A tryptophan on a helix marks one side of this site on a bacterial branched-chain amino acid ABC transporter ATP-binding protein. Leucines, phenylalanines and arginines make up much of the rest.

Target sequence: MLEVQGLTAGYGKITALTGVDLEVEEGELVAIIGANGAGKTTLLSAIAGLRPVQGGTICFRGRRIERLPSWSRVRLGLALVPEGGRVFPDLSVEKNLRLGAFTVREPKPHLELVYALFPVLQERRRQRAGTLSGGERQMLAIGRALMAGPQLLLVDEVSMGLMPKLVPEVLGTFRRLRDERRMSVLLAEQNAREALAVVDRGYVLKNGQVALSGAAAELRANEEVKRAYLGA

Starting nanobody (VHH): EVQLVESGGGLVQPGGSLTLSCAASGFTFSDYIMAWYRQAPGKKRELVAGVIGDGDAIYMDSVKGRFTISRDNAKNSVYLQMNSLRAEDTAVYYCAALLLPLLIDDPEYWGQGTLVTVSS

Modelled complex:
Amino acid sequence: MLEVQGLTAGYGKITALTGVDLEVEEGELVAIIGANGAGKTTLLSAIAGLRPVQGGTICFRGRRIERLPSWSRVRLGLALVPEGGRVFPDLSVEKNLRLGAFTVREPKPHLELVYALFPVLQERRRQRAGTLSGGERQMLAIGRALMAGPQLLLVDEVSMGLMPKLVPEVLGTFRRLRDERRMSVLLAEQNAREALAVVDRGYVLKNGQVALSGAAAELRANEEVKRAYLGA
Amino acid sequence: EVQLVESGGGLVQPGGSLTLSCAASGFTFSDYIMAWYRQAPGKKRELVAGVIGDGDAIYMDSVKGRFTISRDNAKNSVYLQMNSLRAEDTAVYYCAALLLPLLIDDPEYWGQGTLVTVSS
């Protein structure tokens, strides 16, 4: 599905990632965990085509994509949920969702999926997005990415700023997508305990490099991970 | 230096037509989603239409069927054909460039705008 080899990226003269290797298999839910500033957003931005690749390769569904523009990667089945729950606040919920389908000829099945995943969005479909709660805006941002019909969903810290009780619900959505739709998901989270409870495997990103990787259970049991990221 | 320069605004009667143009420079044009926004007096700036690098377009309901957005990647230009104009279309129209594929309401670059007035 996704294979990243030797990825080096940054902004200007600053190198934020140094030789990152990772992969996501078809139908796999994978976490990138690490502190704020570890390079998670840079990594997802580079894969999504929002940041130039300084070195290495990105293969998606058997194609090299590191030189493709971001809209072209969307056509190939790659979508990003950016951090911060960013939406068009003056447009209705439904109009925000439909903007996510601009590459799609028949958006109705995707809209039905989004409303099935997030019934509150259907209830409030005519409401202006700027009046939504923070949790509802995150659901809308996820739903908008799903409107493109992606094969791989890149998710940038959607639990950040949510009430603790909503975090399992929002992250649980990706498990449903994998289980019900065989979607592949690469999930960047600072909230390591909650992320590792949902995913199949993880990568620990530290100072722009992969420090550790393994199955979620192995990472939860790892003493370095427990001490640094799980509050033990 | 990135520049987006709009032209083609002016005074037109209701039911009339105008074509807006935007000349872009300083960035790789085909990599960006190009869009038109408008700001009516006393109102917030709002999205009107957008077009991706290969020409697929999306329109807000208020203009769908009356406006056509297009782009010419060889000329680094984006256009807005406005037909059947109404008084509520009176606004300053802005060309914008967006890099994010989800059309996040935070364009990377903005033009300075061109005024369209629809009045008899």

Numbering runs sequentially along each chain, and every replacement is in the binder. All structures and outcomes here are computed predictions, with no binding measured in the laboratory.

At the start, the binder's CDR3 lies across target Leu50, Pro82, Arg86 and Phe88. In CDR2, binder Asp54 and Asp56 form salt bridges with target Arg75.

## Positions 52, 100 and 105

What do I52F, L100M and D105E do together? Predicted binding is weaker than at the start. Binder Phe52 keeps target Phe102 and adds Trp71, Met100 settles against target Leu50 and Leu80, and Glu105 hydrogen-bonds to the target's Phe88 backbone. But the binder shifts, losing contacts that include its Asp61 salt bridge to target Lys95, which may outweigh the gains.

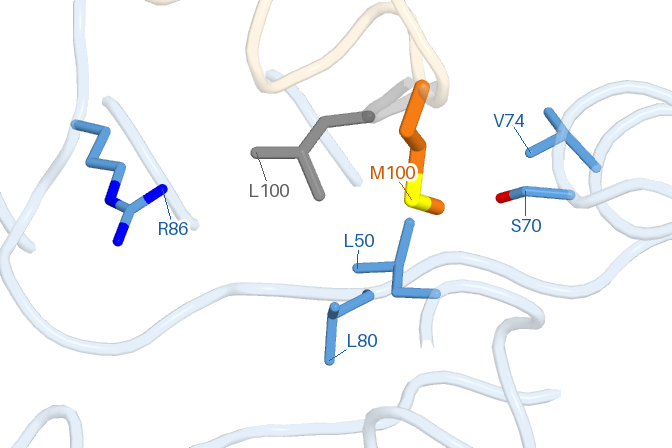
L100M near target Leu50 and Leu80, with the old side chain gray, the new one orange and target residues blue. Only one of the repeated predictions is pictured each time, with dashes for its possible hydrogen bonds; only those that persist from model to model count as bonds in the text.

## Histidine and proline in CDR3

How about L100H with I104P? Predicted binding is essentially unchanged. Binder Leu100 only grazed target Leu50, whereas histidine rests on it and hydrogen-bonds to target Ser70. Binder Pro104 gives up isoleucine's contact with target Arg86, so gains and losses may cancel in the shifted pose. The starting design stays.

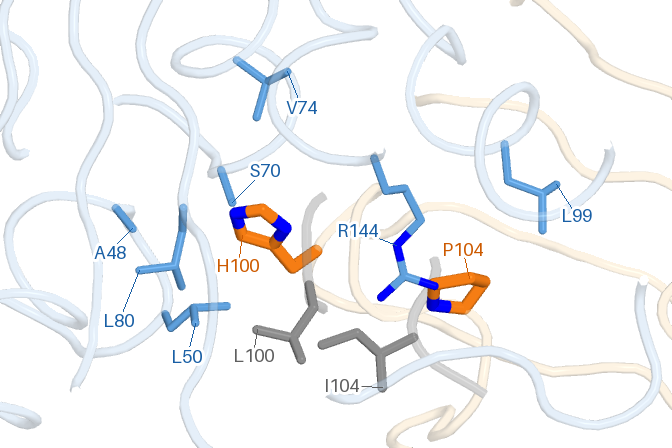
L100H and I104P with target Leu50, Ser70 and Leu99.

## Positions 99, 101 and 105

What follows from L99M, P101N and D105G? They are predicted to diminish binding greatly. Binder Leu99 and Pro101 lay against target Leu50, and Asp105 against target Phe88 and Pro89, but the mutant cannot be placed reliably. Losing a proline and gaining a glycine may loosen the loop.

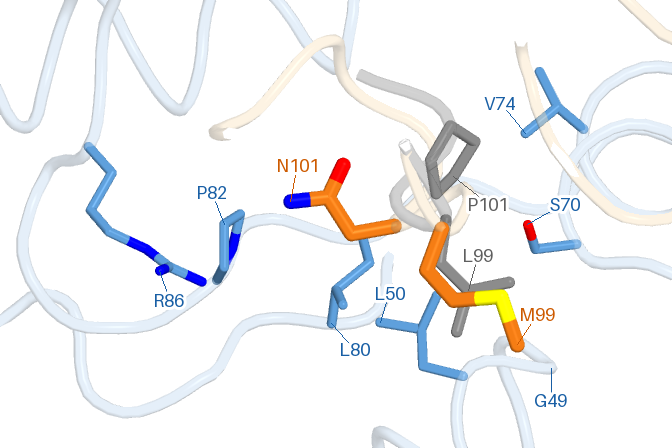
P101N and L99M, laid onto the earlier pose, near target Leu50 and Ser70.

## Tryptophan at 31, glutamate at 52

Where do D31W and I52E lead? To far weaker predicted binding. Binder Asp31 touched target Pro69, and Ile52 met target Phe102; now no dependable pose emerges. A carboxylate is plausibly a poor partner for that phenyl ring, though the bulky tryptophan could also be responsible.

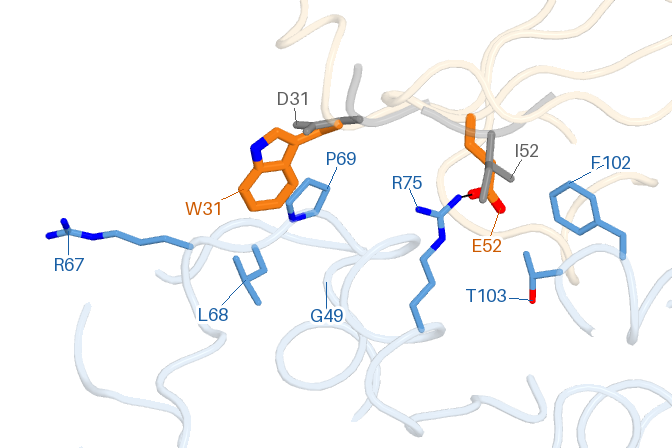
D31W and I52E with target Pro69, Arg75 and Phe102.

## Moving a negative charge

Suppose D54I removes an acid and L99E adds one? Predicted binding falls steeply. The mutant's placement is uncertain, but isoleucine cannot keep binder Asp54's salt bridge to target Arg75, and glutamate brings charge where binder Leu99 met the nonpolar target Leu50. Either could be costly.

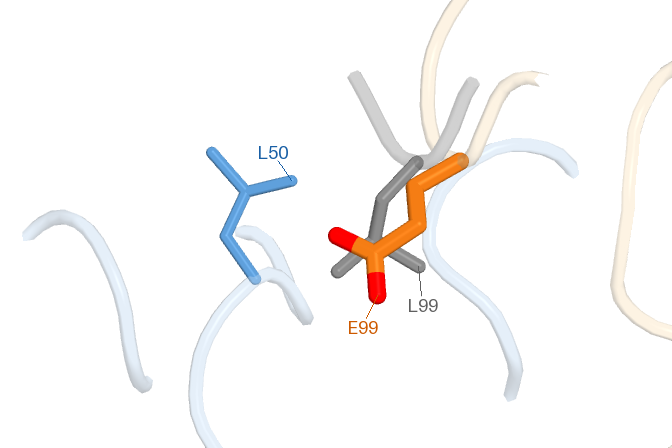
L99E beside target Leu50.

## Valine at 56, glutamate at 102

And a similar exchange through D56V and L102E? Binding is predicted to be much weaker. Binder Asp56 paired with target Arg75, and Leu102 rested on target Pro82. With no trustworthy new pose, we can only suspect that a charge fits badly on that nonpolar patch.

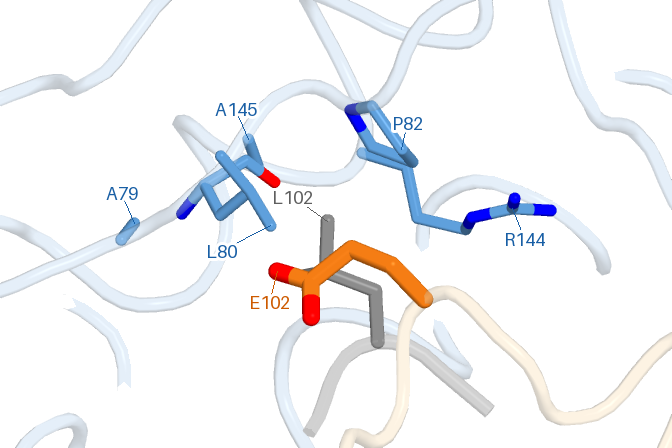
L102E with target Leu80, Pro82 and Arg144.

## Glycine at 30, isoleucine at 54

What happens when S30G accompanies D54I? The pair is predicted to diminish binding. Binder Ser30 made a backbone hydrogen bond to target Trp71, and Asp54 bridged to target Arg75; the mutant has no settled pose. Both mutants carrying D54I lose ground, suggesting that the bridge matters, although D54I never appears alone.

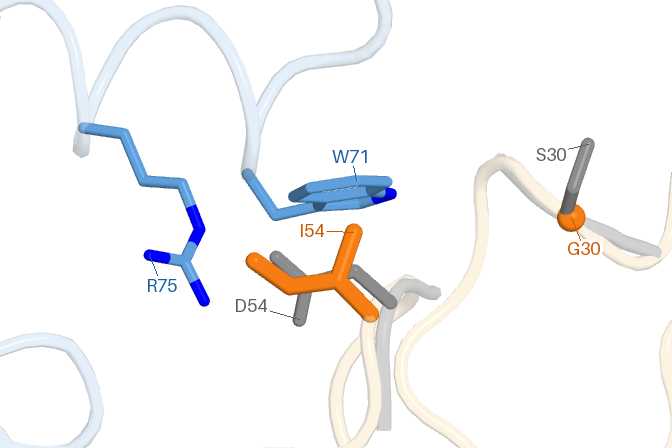
D54I and S30G, laid onto the earlier pose, beside target Trp71 and Arg75.

## Positions 53, 56 and 58

How does the design respond to G53I, D56Y and I58Y? Predicted binding is stronger. Binder Ile53 reaches target Trp71, where glycine had no steady partner. Binder Tyr56 trades the Arg75 salt bridge for a hydrogen bond to the target's Arg98 backbone and contact with its Leu99 and Phe102. Binder Tyr58 spreads from target Leu99 onto Phe88 and Leu91.

Covering more nonpolar surface probably explains the gain, though no single replacement can take the credit. All three carry forward in the best design so far.

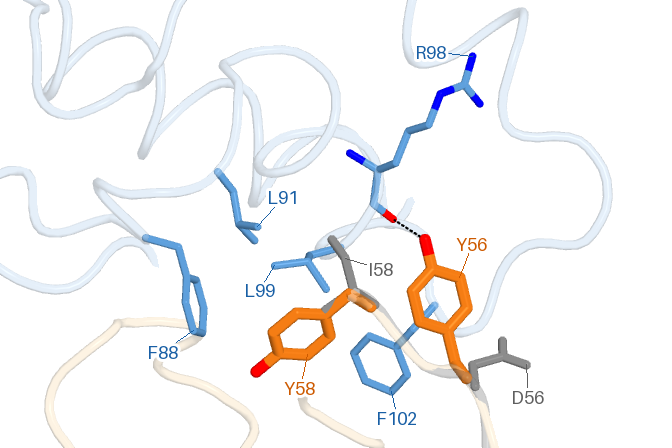
I58Y and D56Y with target Phe88, Leu91, Arg98, Leu99 and Phe102, the old binder laid onto the new pose.

## Positions 31, 104 and 106

What should we expect from the conservative D31E, I104L and D106E? Predicted binding drops far below that of the best design so far. Binder Glu31 gains a salt bridge to target Arg75, Leu104 adds target Pro82 and Arg144, and Glu106 keeps the bridge to target Arg86. Yet the pose moves, parting binder Ile53 from target Trp71 and binder Tyr56 from target Arg98 and Phe102. Those losses seem to matter more.

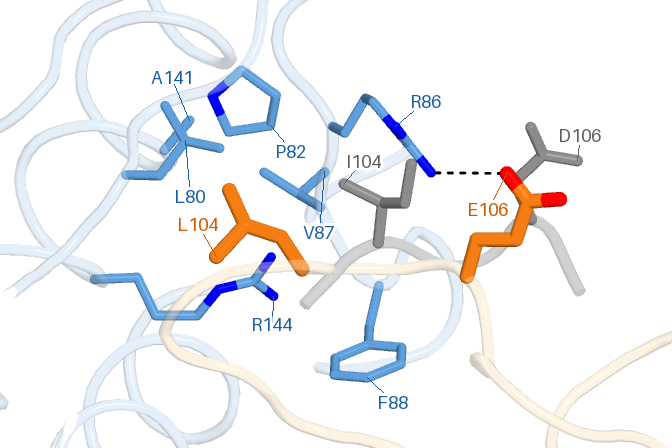
I104L and D106E with target Pro82, Arg86 and Arg144.

## An isoleucine and two arginines

What comes of S30I, L99R and L103R? Much weaker binding is predicted. Binder Ile30 leans on target Trp71, and Arg99 adds a hydrogen bond to the target's Leu50 backbone. However, binder Leu103 lay against target Arg144, while its replacement sits near target Arg86. Repulsion there may drive the shift that strips contacts from binder Ile53 and Tyr56.

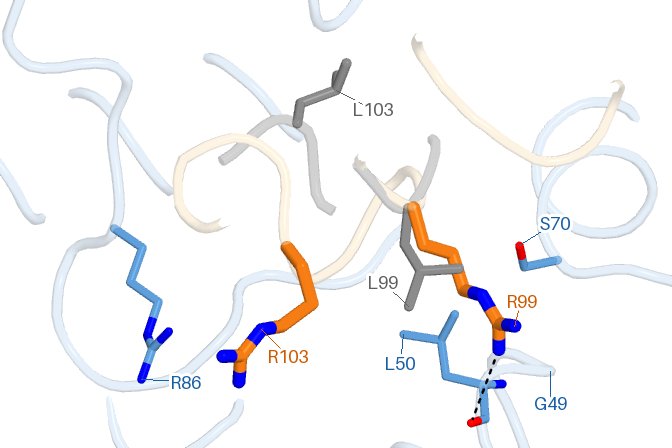
L103R and L99R with target Leu50 and Arg86, the old binder laid onto the new pose.

## Isoleucine at 58, leucine at 104

How do Y58I and I104L fare? They sharply diminish predicted binding. Without its ring, binder position 58 keeps target Leu91 and Leu99 but loses Phe88, and neighbouring Tyr56 loses its hydrogen bond to target Arg98. Binder Leu104 adds target Pro82, apparently too little to compensate.

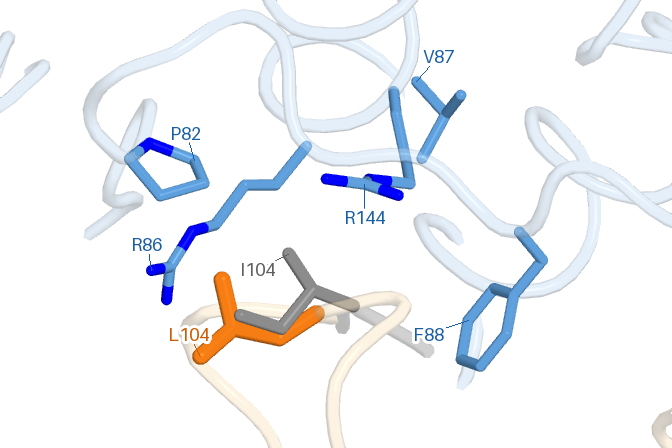
I104L near target Pro82, Arg86 and Phe88.

## Rings in CDR3

What if L98F, L100H and L102F turn three leucines into rings? Predicted binding is far weaker. Binder Phe102 extends from target Leu50 to Leu80, Pro82 and Arg86. Meanwhile, binder Phe98 loses target Phe88, and His100 leaves target Trp71 and Phe102 for Leu50. The pose shifts and both CDR2 tyrosines at 56 and 58 lose contacts, so the rings may fit only at CDR2's expense.

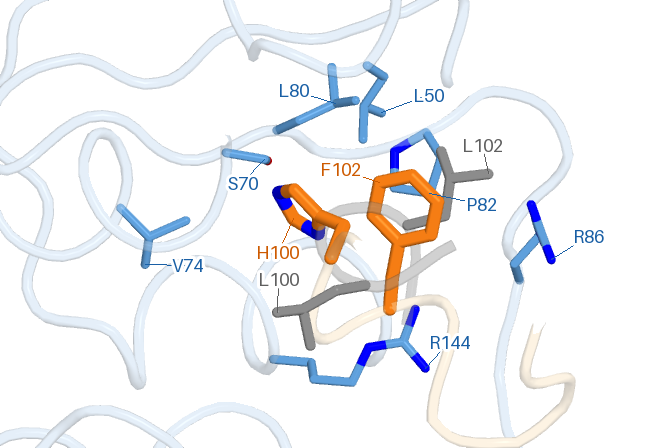
L102F and L100H with target Leu50, Leu80, Pro82 and Arg86.

## Tryptophans at 58 and 59

Which way do Y58W and Y59W take us? They are predicted to boost binding, and both join the best design so far. Binder Trp58 covers the same target Phe88, Leu91 and Leu99 as tyrosine did, while Trp59 only brushes target Lys95, losing a backbone hydrogen bond. Binder Met60 takes over from Leu47 against target Leu91. The larger ring at 58 may fill the patch better, but the contacts do not clearly explain the gain.

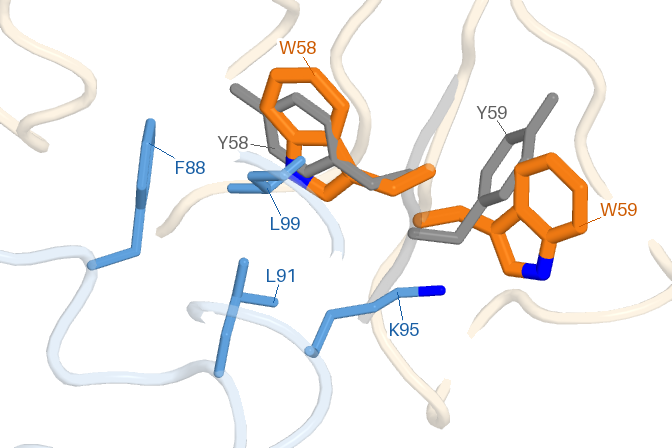
Y58W and Y59W with target Phe88, Leu91, Lys95 and Leu99.

## Positions 56, 58 and 104

What results when Y56D and W58I restore starting residues alongside I104L? Predicted binding weakens greatly. Binder Asp56 holds none of tyrosine's partners, Ile58 retains only target Leu99, and Leu104 merely skims target Arg86. This supports a role for the CDR2 rings, though I104L may share the blame.

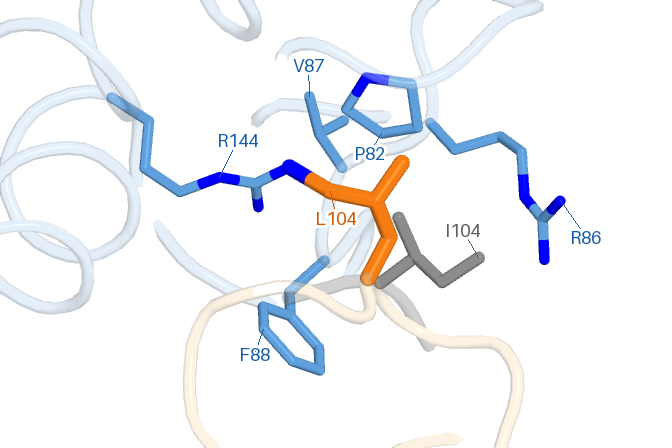
I104L with target Pro82, Arg86 and Phe88.

## Valine at 103, leucine at 105

How do L103V and D105L play out? The mutant is predicted to bind far more weakly. Binder Leu103 made a backbone hydrogen bond to target Arg144, and Asp105 paired backbones with target Val87. No reliable pose remains, perhaps because the new side chains alter the loop shape those bonds need.

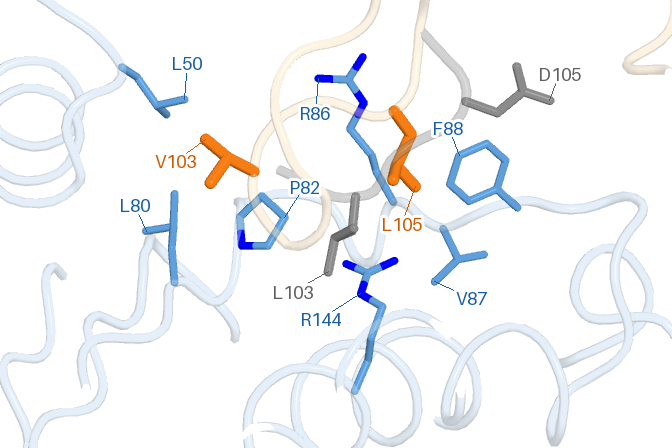
L103V and D105L, laid onto the earlier pose, near target Val87, Phe88 and Arg144.

## Histidine at 31, methionine at 53

What about D31H with I53M? A large loss of binding is predicted. Binder position 31 exchanges a hydrogen bond to the target's Ser70 backbone for contact with Trp71, while position 53 leaves that tryptophan for target Phe102. The binder moves and its Tyr56 loses target Leu99 and the Arg98 hydrogen bond, a likely part of the cost.

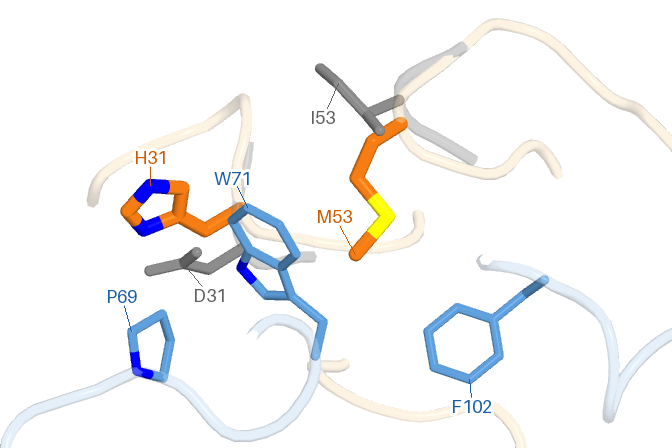
D31H and I53M with target Pro69, Trp71 and Phe102, the old binder laid onto the new pose.

## Lysine at 30, proline at 104

What do S30K and I104P bring? Predicted binding is much weaker. Binder Lys30, like serine, hardly reaches target Trp71, and position 104 switches from target Arg86 to Phe88. Binder Asp31 and Tyr56 lose their hydrogen bonds. I104P was tolerated earlier beside L100H, so its effect may depend on context, or the lysine may contribute.

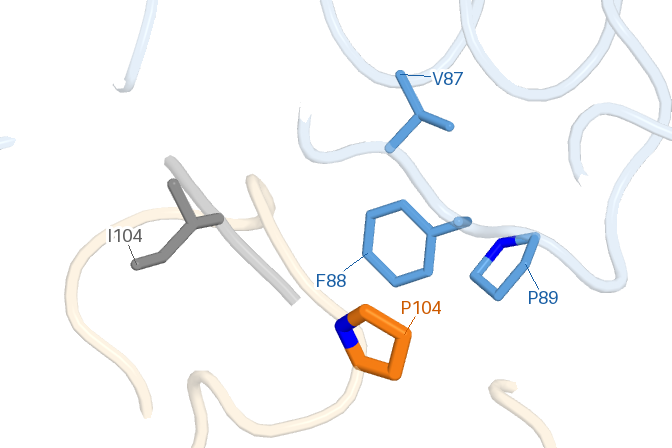
I104P with target Val87, Phe88 and Pro89, the old binder laid onto the new pose.

## What this target wants

The best design overall carries G53I, D56Y, I58W and Y59W, and its predicted binding is far stronger than at the start, with a confidently modelled interface.

Final sequence: EVQLVESGGGLVQPGGSLTLSCAASGFTFSDYIMAWYRQAPGKKRELVAGVIIDGYAWWMDSVKGRFTISRDNAKNSVYLQMNSLRAEDTAVYYCAALLLPLLIDDPEYWGQGTLVTVSS

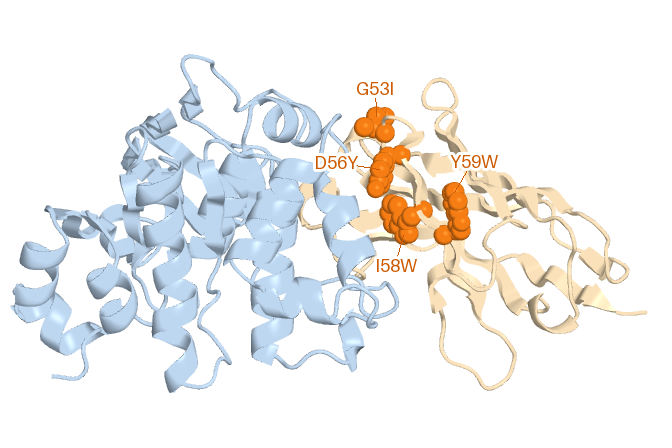
The final complex, target pale blue and binder pale orange, with the G53I, D56Y, I58W and Y59W side chains as orange spheres.

The predictions favor a CDR2 that covers the target's nonpolar surface: binder Ile52 against target Phe102, Ile53 against target Trp71, and a large aromatic at 58 over target Phe88, Leu91 and Leu99. Binder Tyr56 supplies both a ring and a hydrogen bond to the target's Arg98 backbone, while an acid at 54 pairs with target Arg75.

In CDR3, they favor keeping the binder's nonpolar run from Leu98 to Ile104, with Asp105 along the target's Val87 backbone and Asp106 facing target Arg86. They disfavor combinations that put charges in place of the CDR3 leucines, crowd that loop with rings or remove the aromatics at 56 and 58. Because the replacements always come in groups, these preferences are inferences, but new local contacts repeatedly fail to improve predicted binding when CDR2 loses its own.